The target was H0T73_09090, a UPF0102 family protein from Chloroflexota; the sequence used may be only one domain of it. Its binding site combined a helical surface near the N-terminus with a strand and neighbouring loops near the C-terminus. All the structures and binding effects described here were predicted, and none was measured.

Target sequence: MGRRDLHARGNRGELWAARALRAAGYRILARRWRIPGGEIDLIAEDGDGYAFVEVKTRQDHRFGSPEAAVGRRKLARLHRAAEQWLADEVGDAPVAWRVDVVAVEMDAHQGALPRRITIFRYFEV

Starting sequence of the 93-residue minibinder: MKVEEIINNFNEEFIDKLLRIEADYVAKLIVDEAKEISKNLEELKKNLEKLFEEVFPERVKHMGLPPKLKKKFERLLKKAFEKYAEEALKEAQ

Co-folded model of the target and the binder:
Amino acid sequence: MGRRDLHARGNRGELWAARALRAAGYRILARRWRIPGGEIDLIAEDGDGYAFVEVKTRQDHRFGSPEAAVGRRKLARLHRAAEQWLADEVGDAPVAWRVDVVAVEMDAHQGALPRRITIFRYFEV
Amino acid sequence: MKVEEIINNFNEEFIDKLLRIEADYVAKLIVDEAKEISKNLEELKKNLEKLFEEVFPERVKHMGLPPKLKKKFERLLKKAFEKYAEEALKEAQ
Repeated sequence: MGRRDLHARGNRGELWAARALRAAGYRILARRWRIPGGEIDLIAEDGDGYAFVEVKTRQDHRFGSPEAAVGRRKLARLHRAAEQWLADEVGDAPVAWRVDVVAVEMDAHQGALPRRITIFRYFEV
Repeated sequence: MKVEEIINNFNEEFIDKLLRIEADYVAKLIVDEAKEISKNLEELKKNLEKLFEEVFPERVKHMGLPPKLKKKFERLLKKAFEKYAEEALKEAQ
């Protein structure tokens, strides 16, 4: 994670997701990793392998789960980016990897902590 | 399909753990950067101080914590930094 992470950059939901993942034992490897046609919010690893993480942030109190907004098209774009990242950083060796979703329910008040953070491991549509 | 919820609410116990883990993480970032850019012990001492002074207020502010938790995070970060800085200085001797 090197020098880029030294100065805490990014949106609040993404940063809170990263903090929660670290507290849950993940090591964050990259943030906002992009290719043409794909993007990954966070790339991490834990004892089970690599996790490619989609962060969903909600600031209002409407019913409905934030994780329910991850659709097939978005998962396809995430999978494309994940495969490229693995090729770039790991090569052709088979490694365990998955998609996780972190749902961050923010409070509308400035300076307030998130209301709830939930990590959904092995997320599939 | 396998779905596993790890954190379902943002309670006091989890916040305490998160602050300790985050303070440790930030302290390691600062010390690791100081080690990376320093060629010798004298530079390491200087860069540890410089980077801490630069990064500490920014990281505390960016956390966006209520006052009581802000003070706790500041204390945890200072303690973690002192620990890792001392270790780095011993290694550089």

The binder's first strand paired with the target strand around Ile119 and Arg121, and its loop residue Phe10 rested by target Trp16. Its first two helices covered the target's surface from Arg3 to Ala23. Each round edited the best binder so far, called the reference, which at first was this starting design.

## Round 1: the N-terminus and first helix

The edits were M1Y, I6Y, I21R and Y25S. Binder Met1 had touched target Glu124, and Ile6 had paired with target Ile119. On the first helix, Ile21 had leaned against target Arg22 and Ala23, while Tyr25 hydrogen-bonded to target Asp5.

Judged against the reference, the edits conferred greatly diminished predicted binding. No reliable pose emerged. Disturbing strand and helix together may have been too much, but no single edit could be blamed.

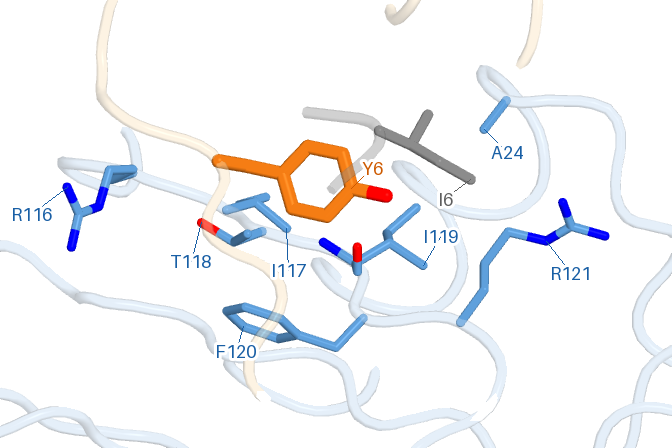
I6Y near target Ile119 and Arg121, overlaid on the earlier pose, with the old side chain gray, the new one orange and target residues blue. Only one of the repeated predictions is pictured each time, with dashes for its possible hydrogen bonds; the text counts only contacts that most of the models share.

## Round 2: positions 21 and 59

I21T shortened the side chain lying against target Arg22 and Ala23. R59N replaced an arginine that had hydrogen-bonded to the backbone of target Asp5 and Leu6.

Following these edits, the complex was predicted to be far less stable, and its geometry was uncertain. Threonine offers less nonpolar surface than isoleucine, and asparagine lacks arginine's reach; either could have mattered.

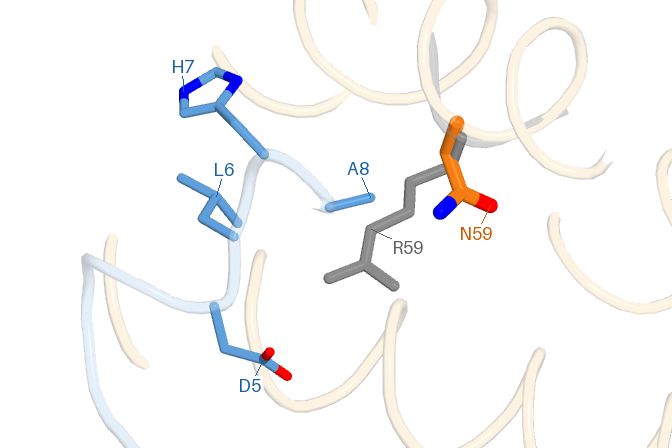
R59N near target Asp5 and Leu6, overlaid on the earlier pose.

## Round 3: three glutamates and the loop

This round combined E4R, F10Y, E22D and E58F. Binder Glu4 had formed a salt bridge with target Arg121, and Glu22 with target Arg19 and Arg22. Phe10 had nestled among target Trp16, Leu113, Pro114 and Ile117, and Glu58 had hydrogen-bonded to target His7.

In this variant, predicted recognition was much poorer than in the reference. The binder could not be placed with confidence. Plausible costs included repulsion between the new arginine and target Arg121, and the shorter reach of aspartate.

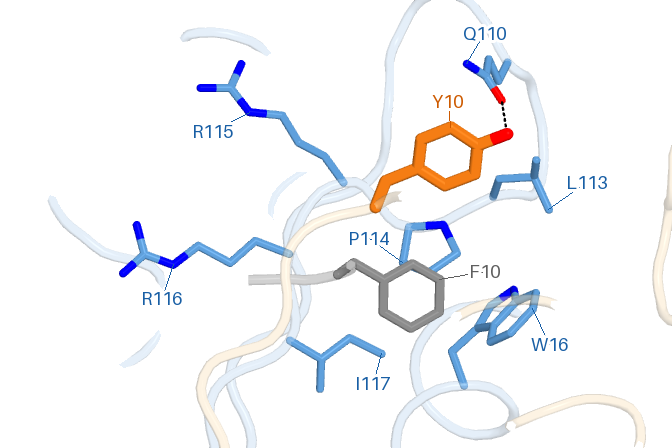
F10Y beside target Trp16, Pro114 and Ile117.

## Round 4: positions 4 and 32

E4N removed the charge facing target Arg121. D32E lengthened a helix residue that had no consistent target contact.

The pair conferred improved predicted binding and became the reference. Binder Asn4 kept the backbone hydrogen bond to target Arg121 and touched Tyr122, while Glu32 still made no steady contact. The strand pairing shifted: binder Lys2 now bonded to target Glu124, Glu5 to Arg121, and Ile7 took over from Ile6 at Ile119. The salt bridge was apparently dispensable, though neither edit was tested alone.

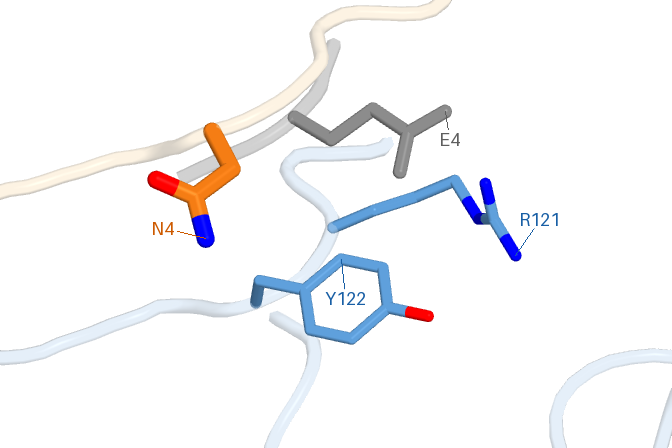
E4N beside target Arg121 and Tyr122, with the old binder overlaid on the new pose.

## Round 5: positions 7 and 10

I7V trimmed the residue paired with target Ile119. F10M replaced the ring lying against target Pro114, Arg116 and Ile117.

Following these edits, the complex was predicted to be more stable, and both were carried forward. Binder Val7 touched target Arg116, Ile6 regained Ile119, and Asn8 paired with Ile117. Binder Met10 reached target Trp16 and formed a backbone hydrogen bond to Arg115. Although the bond to target Glu124 was lost, pairing now ran along the strand into the loop, which may explain the gain.

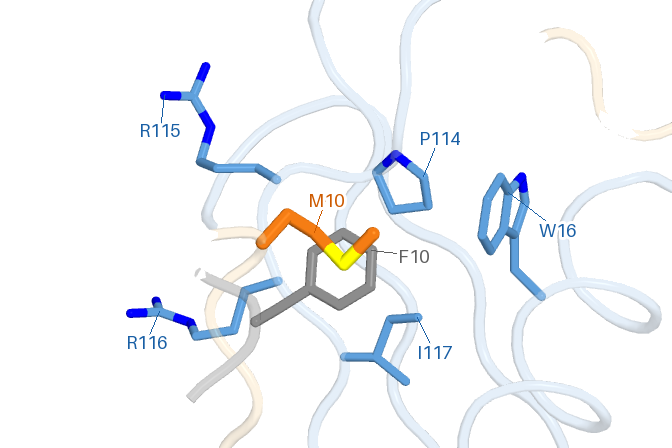
F10M among target Trp16, Pro114, Arg115 and Ile117, with the old binder overlaid on the new pose.

## Round 6: the middle of the strand

V7Q changed the residue touching target Arg116, and N8L the one hydrogen-bonded to target Ile117.

Predicted recognition was about equal to that of the reference, which was retained. Binder Gln7 still touched target Arg116. Leu8 kept the backbone pairing and added contacts with target Ala20, Ile117 and Ile119, but asparagine's side-chain bond disappeared, as did the bond from binder Met10 to target Arg115. Added packing perhaps balanced lost hydrogen bonds.

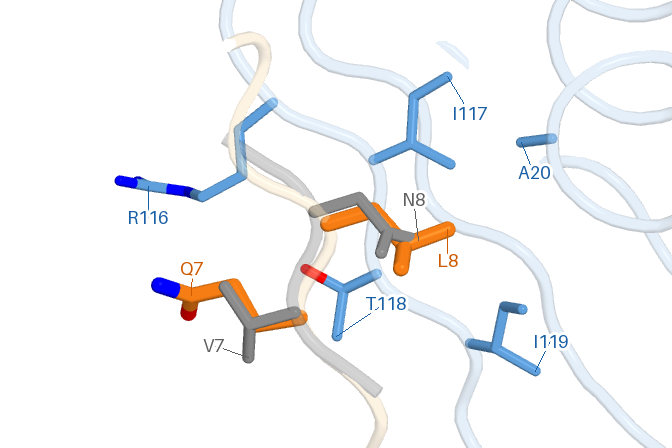
N8L and V7Q near target Ala20, Arg116, Ile117 and Ile119.

## Round 7: acidic helix residues and position 65

The edits were E22S, E33A, E58F and L65V. Binder Glu22 had bridged target Arg19 and Arg22, Glu33 had bridged Arg3, and Glu58 had bonded to His7. Binder Leu65 only grazed target Trp16 and Leu113.

The set conferred sharply diminished predicted binding, with no dependable pose. Taking three carboxylates away from an arginine-rich surface was the likely cause.

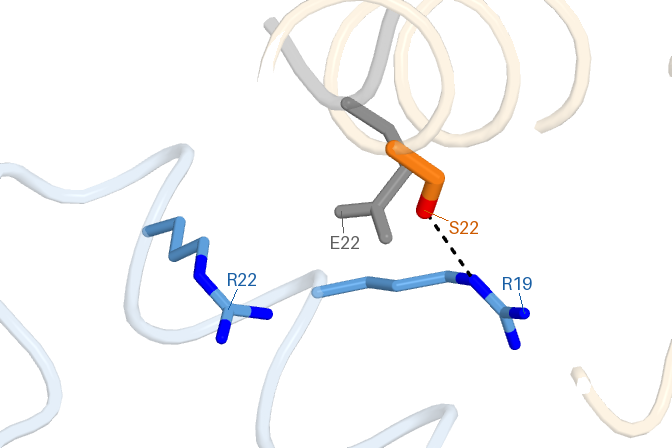
E22S beside target Arg19 and Arg22.

## Round 8: positions 22 and 25

E22Q neutralized the partner of target Arg19 and Arg22. Y25L replaced the tyrosine that bonded to target Asp5 and lay against Arg22.

The resulting complex was predicted to be much less stable, and no pose was convincing. Glutamine keeps glutamate's size, which suggested that charge mattered, but the tyrosine hydroxyl was lost at the same time.

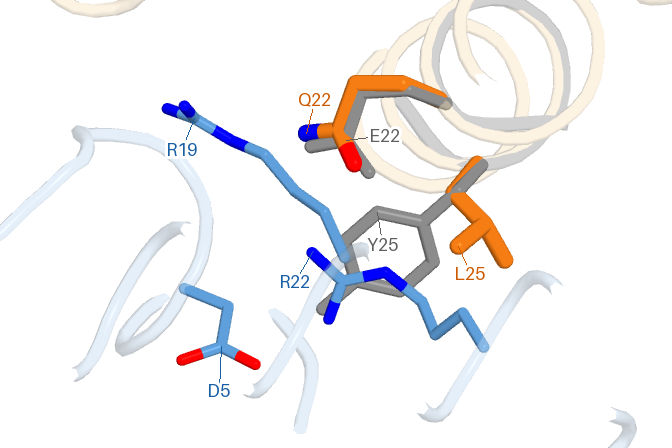
E22Q and Y25L near target Asp5, Arg19 and Arg22, overlaid on the earlier pose.

## Round 9: nonpolar substitutions

This round made V7L, M10F, Y25I and L29V. Binder Val7 had touched target Arg116, and Met10 the patch around Trp16. Tyr25 had bonded to target Asp5, and Leu29 had covered target Gly2, Asp5 and Leu6.

Predicted recognition roughly matched the reference, so nothing was kept. The strand shifted again, pairing binder Leu7 with target Ile119, and Phe10 stayed by target Pro114 but left Trp16. Binder Val29 still met target Asp5 and Leu6. Ile25 touched target Arg22 without bonding to Asp5, so that bond seemed optional, pointing back to Glu22 in round 8.

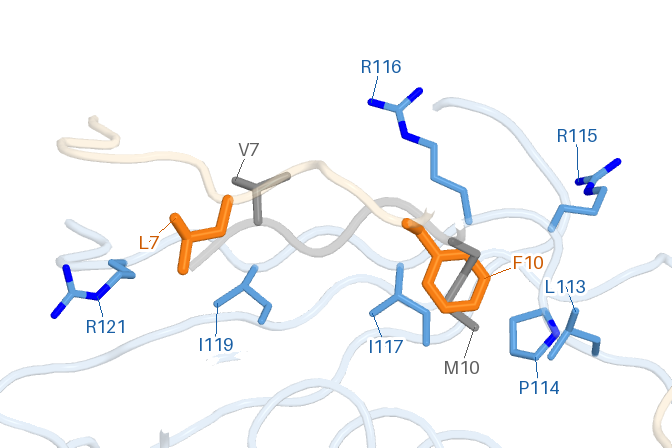
M10F and V7L near target Pro114, Ile117 and Ile119, with the old binder overlaid on the new pose.

## Round 10: positions 4 and 21

N4K altered the residue paired with target Arg121, and I21R the one resting against target Arg22 and Ala23.

Against the reference, these edits conferred much weaker predicted binding. Binder Lys4 kept the backbone pairing, while binder Arg21 touched target Ala23 and bonded to the backbone of Arg22. The contacts alone did not explain the drop, but both new positive charges lay near target arginines, making repulsion plausible.

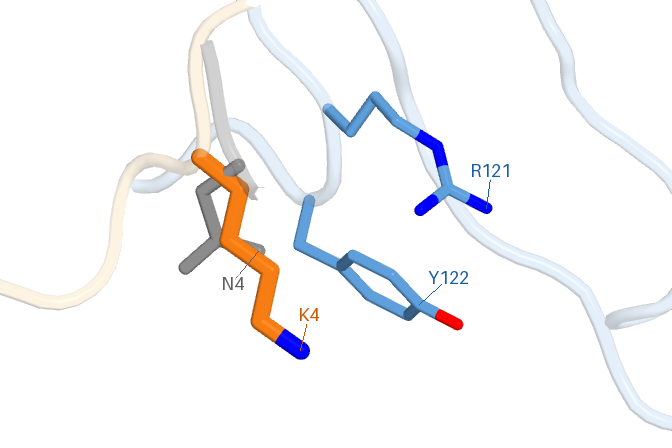
N4K beside target Arg121 and Tyr122.

## Round 11: positions 2, 14, 22 and 58

The edits were K2E, F14Y, E22P and E58A. Binder Lys2 had brushed target Asp48, Arg121 and Tyr122, and Phe14 had touched target Ala20. Glu22 and Glu58 had held their usual target partners, the two arginines and His7.

The complex was predicted to be far less stable and had no trustworthy pose. Proline probably distorted the first helix as well as removing its salt bridges.

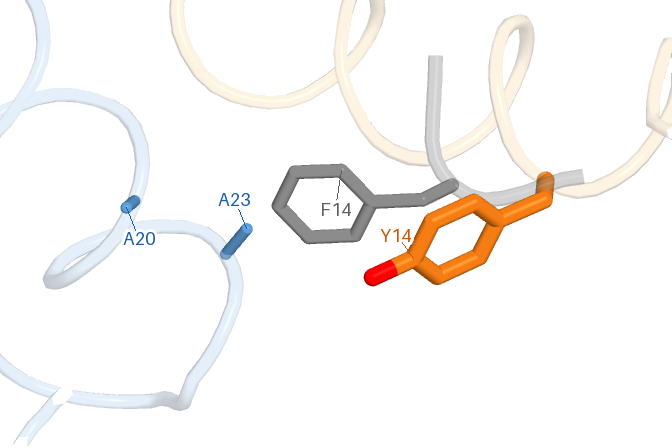
F14Y near target Ala20 and Ala23, overlaid on the earlier pose.

## Round 12: positions 1, 9, 10 and 62

This round combined M1H, N9D, M10F and H62E. Binder Met1 had no consistent contact, Asn9 touched target Arg116, Met10 lay by target Trp16, and His62 touched target Ala8.

Predicted recognition was improved, and this variant became the reference. Binder Asp9 formed a salt bridge with target Arg116, and Glu62 formed one with Arg19 while also reaching Leu15. Phe10 kept methionine's contacts, and His1 only skimmed target Tyr122 and Glu124. Better charge matching was the likeliest explanation, though the edits were not separated.

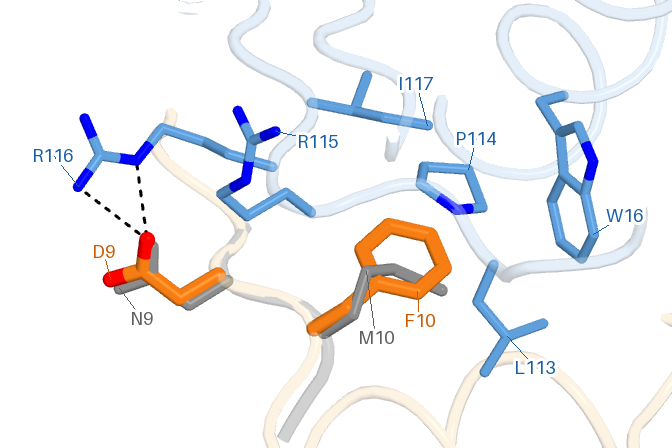
M10F and N9D beside target Trp16, Pro114 and Arg116.

## Round 13: positions 6, 9, 18 and 30

The edits were I6H, D9E, L18F and I30T. Binder Ile6 had paired with and lain against target Ile119, and Asp9 had bridged Arg116. Leu18 had fitted against target Trp16 and Arg19, while Ile30 had slight contact with target Leu6.

Together they conferred greatly diminished predicted binding, and the pose was unresolved. Rings may have fitted poorly where branched side chains had packed, or threonine may have weakened the binder's helix.

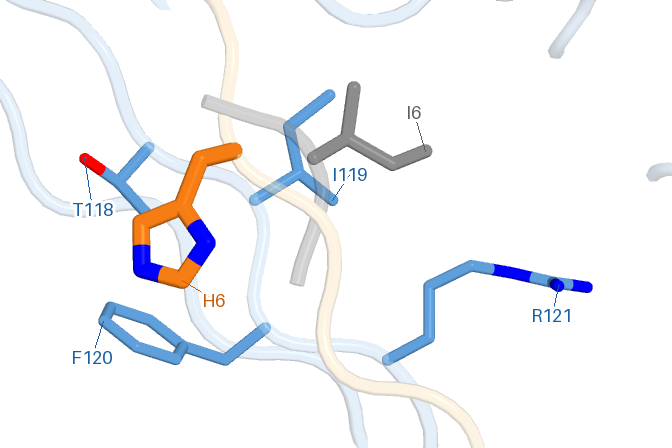
I6H beside target Ile119 and Arg121.

## Round 14: positions 9 and 10

D9N removed the charge facing target Arg116, and F10M restored methionine beside target Trp16.

The complex was predicted to be about equally stable, and the reference stood. Binder Asn9 touched target Arg116 without a salt bridge, and Met10 kept most of the loop contacts. Since this undid half of round 12 at no clear cost, binder Glu62 became the more likely source of that gain, though His1 also remained.

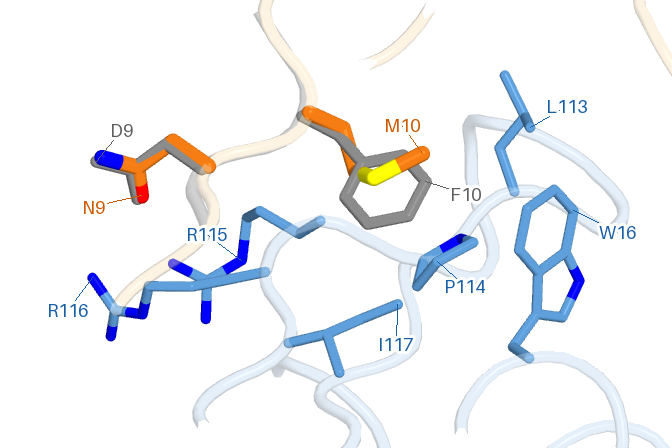
F10M and D9N beside target Trp16, Pro114 and Arg116.

## Round 15: positions 22 and 37

E22A cut back the partner of target Arg19 and Arg22. I37Y changed a helix residue with no steady target contact.

Predicted recognition was far poorer than in the reference. Neither new residue engaged the target consistently, and a new hydrogen bond from binder Tyr25 to target Arg22 did not make up the loss. This was the most direct evidence for Glu22's salt bridges, although Tyr37 could have disturbed the binder's fold.

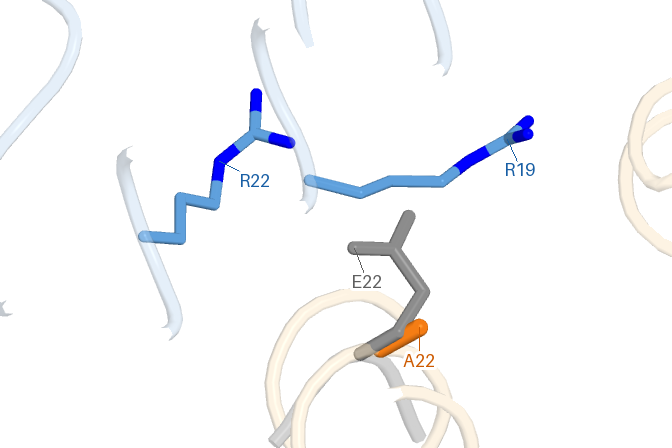
E22A beside target Arg19 and Arg22.

## Round 16: positions 4 and 10

N4D put an acid at the position paired with target Arg121, and F10M again replaced the ring by target Trp16.

The edits conferred essentially no change in predicted binding and were not kept. Binder Asp4 added a salt bridge to target Arg121, while Met10 lost contact with target Ile117. As in round 4, that salt bridge seemed worth little, perhaps because it was exposed to solvent.

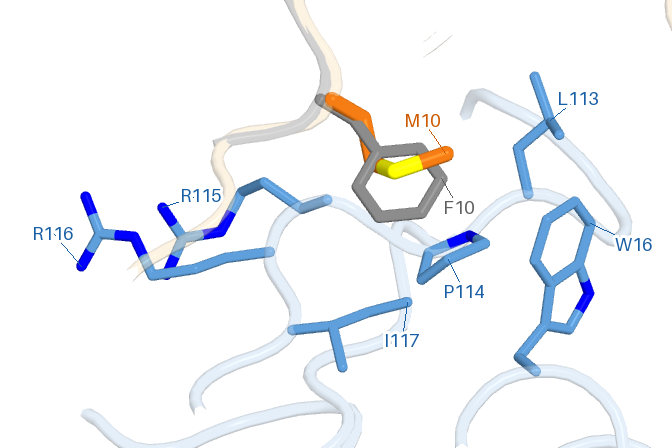
F10M among target Trp16, Pro114 and Arg115.

## Round 17: positions 14 and 55

F14I changed a residue in marginal contact with target Ala23, and V55P one that lay against target Leu6.

The complex was predicted to be much less stable, with no credible pose. Proline may have kinked the second helix, which carried binder Glu58, Arg59 and Glu62, but a role for Phe14 could not be excluded.

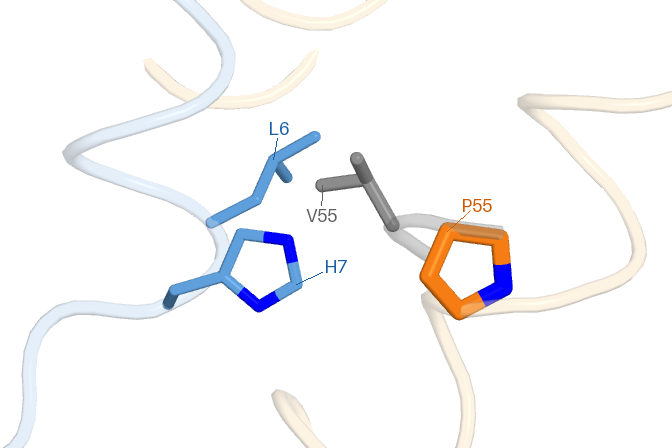
V55P beside target Leu6 and His7.

## Round 18: positions 5 and 29

E5Q neutralized the residue touching target Phe120. L29N made the contact with target Asp5 and Leu6 polar.

Predicted recognition was about equal to that of the reference, which stayed. Binder Gln5 still touched target Phe120, whereas Asn29 made only glancing contacts. Neither that charge nor close packing by Leu29 appeared essential.

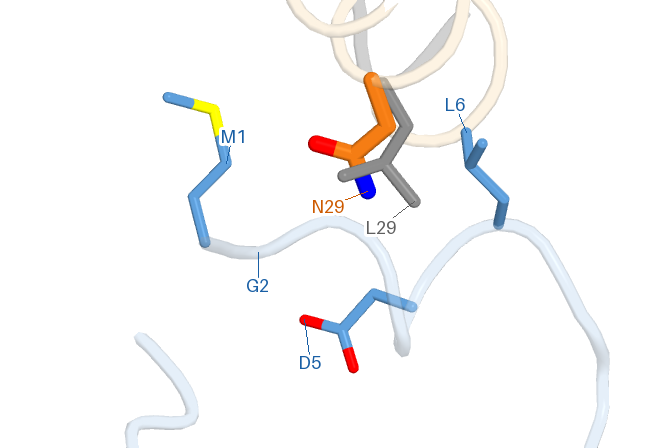
L29N beside target Asp5 and Leu6.

## The resulting design

The best design was that of round 12, with a confidently modelled interface and far better predicted binding than the start. It carried M1H, E4N, I7V, N9D, D32E and H62E, with position 10 back at phenylalanine.

Final sequence: HKVNEIVNDFNEEFIDKLLRIEADYVAKLIVEEAKEISKNLEELKKNLEKLFEEVFPERVKEMGLPPKLKKKFERLLKKAFEKYAEEALKEAQ

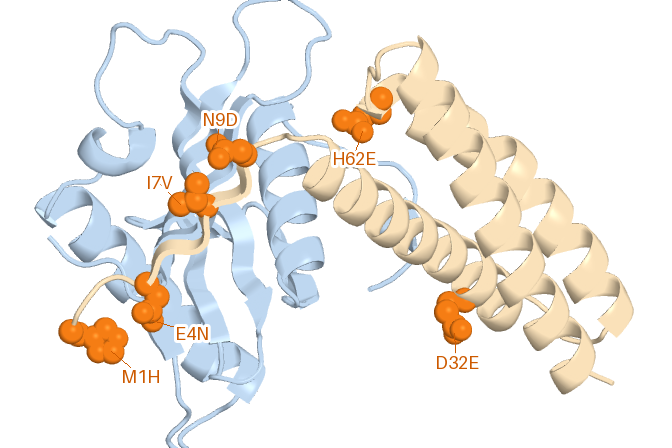
The final complex, with the target pale blue, the binder pale orange and side chains that differ from the start as orange spheres.

## What this target wants

The predictions favored a binder strand pairing through positions 4, 6, 8 and 10 with target Arg121, Ile119, Ile117 and Arg115. Position 4 suited asparagine or aspartate, position 6 isoleucine, and position 10 phenylalanine or methionine against target Trp16 and Pro114. Binder positions 5, 7, 8, 9, 25 and 29 tolerated some variation.

On the helices, the predictions favored acids facing target arginines, above all binder Glu22 between target Arg19 and Arg22, probably helped by Glu62. Every variant that replaced Glu22 had much weaker predicted binding, though each carried other edits. On similarly shared evidence, the predictions favored keeping binder Leu18 and Ile21 as branched nonpolar contacts, and Glu33, Glu58 and Arg59 as polar partners for the target's N-terminal end. They argued against positive charge at binder positions 4 and 21, rings at position 6, and proline within either contacting helix.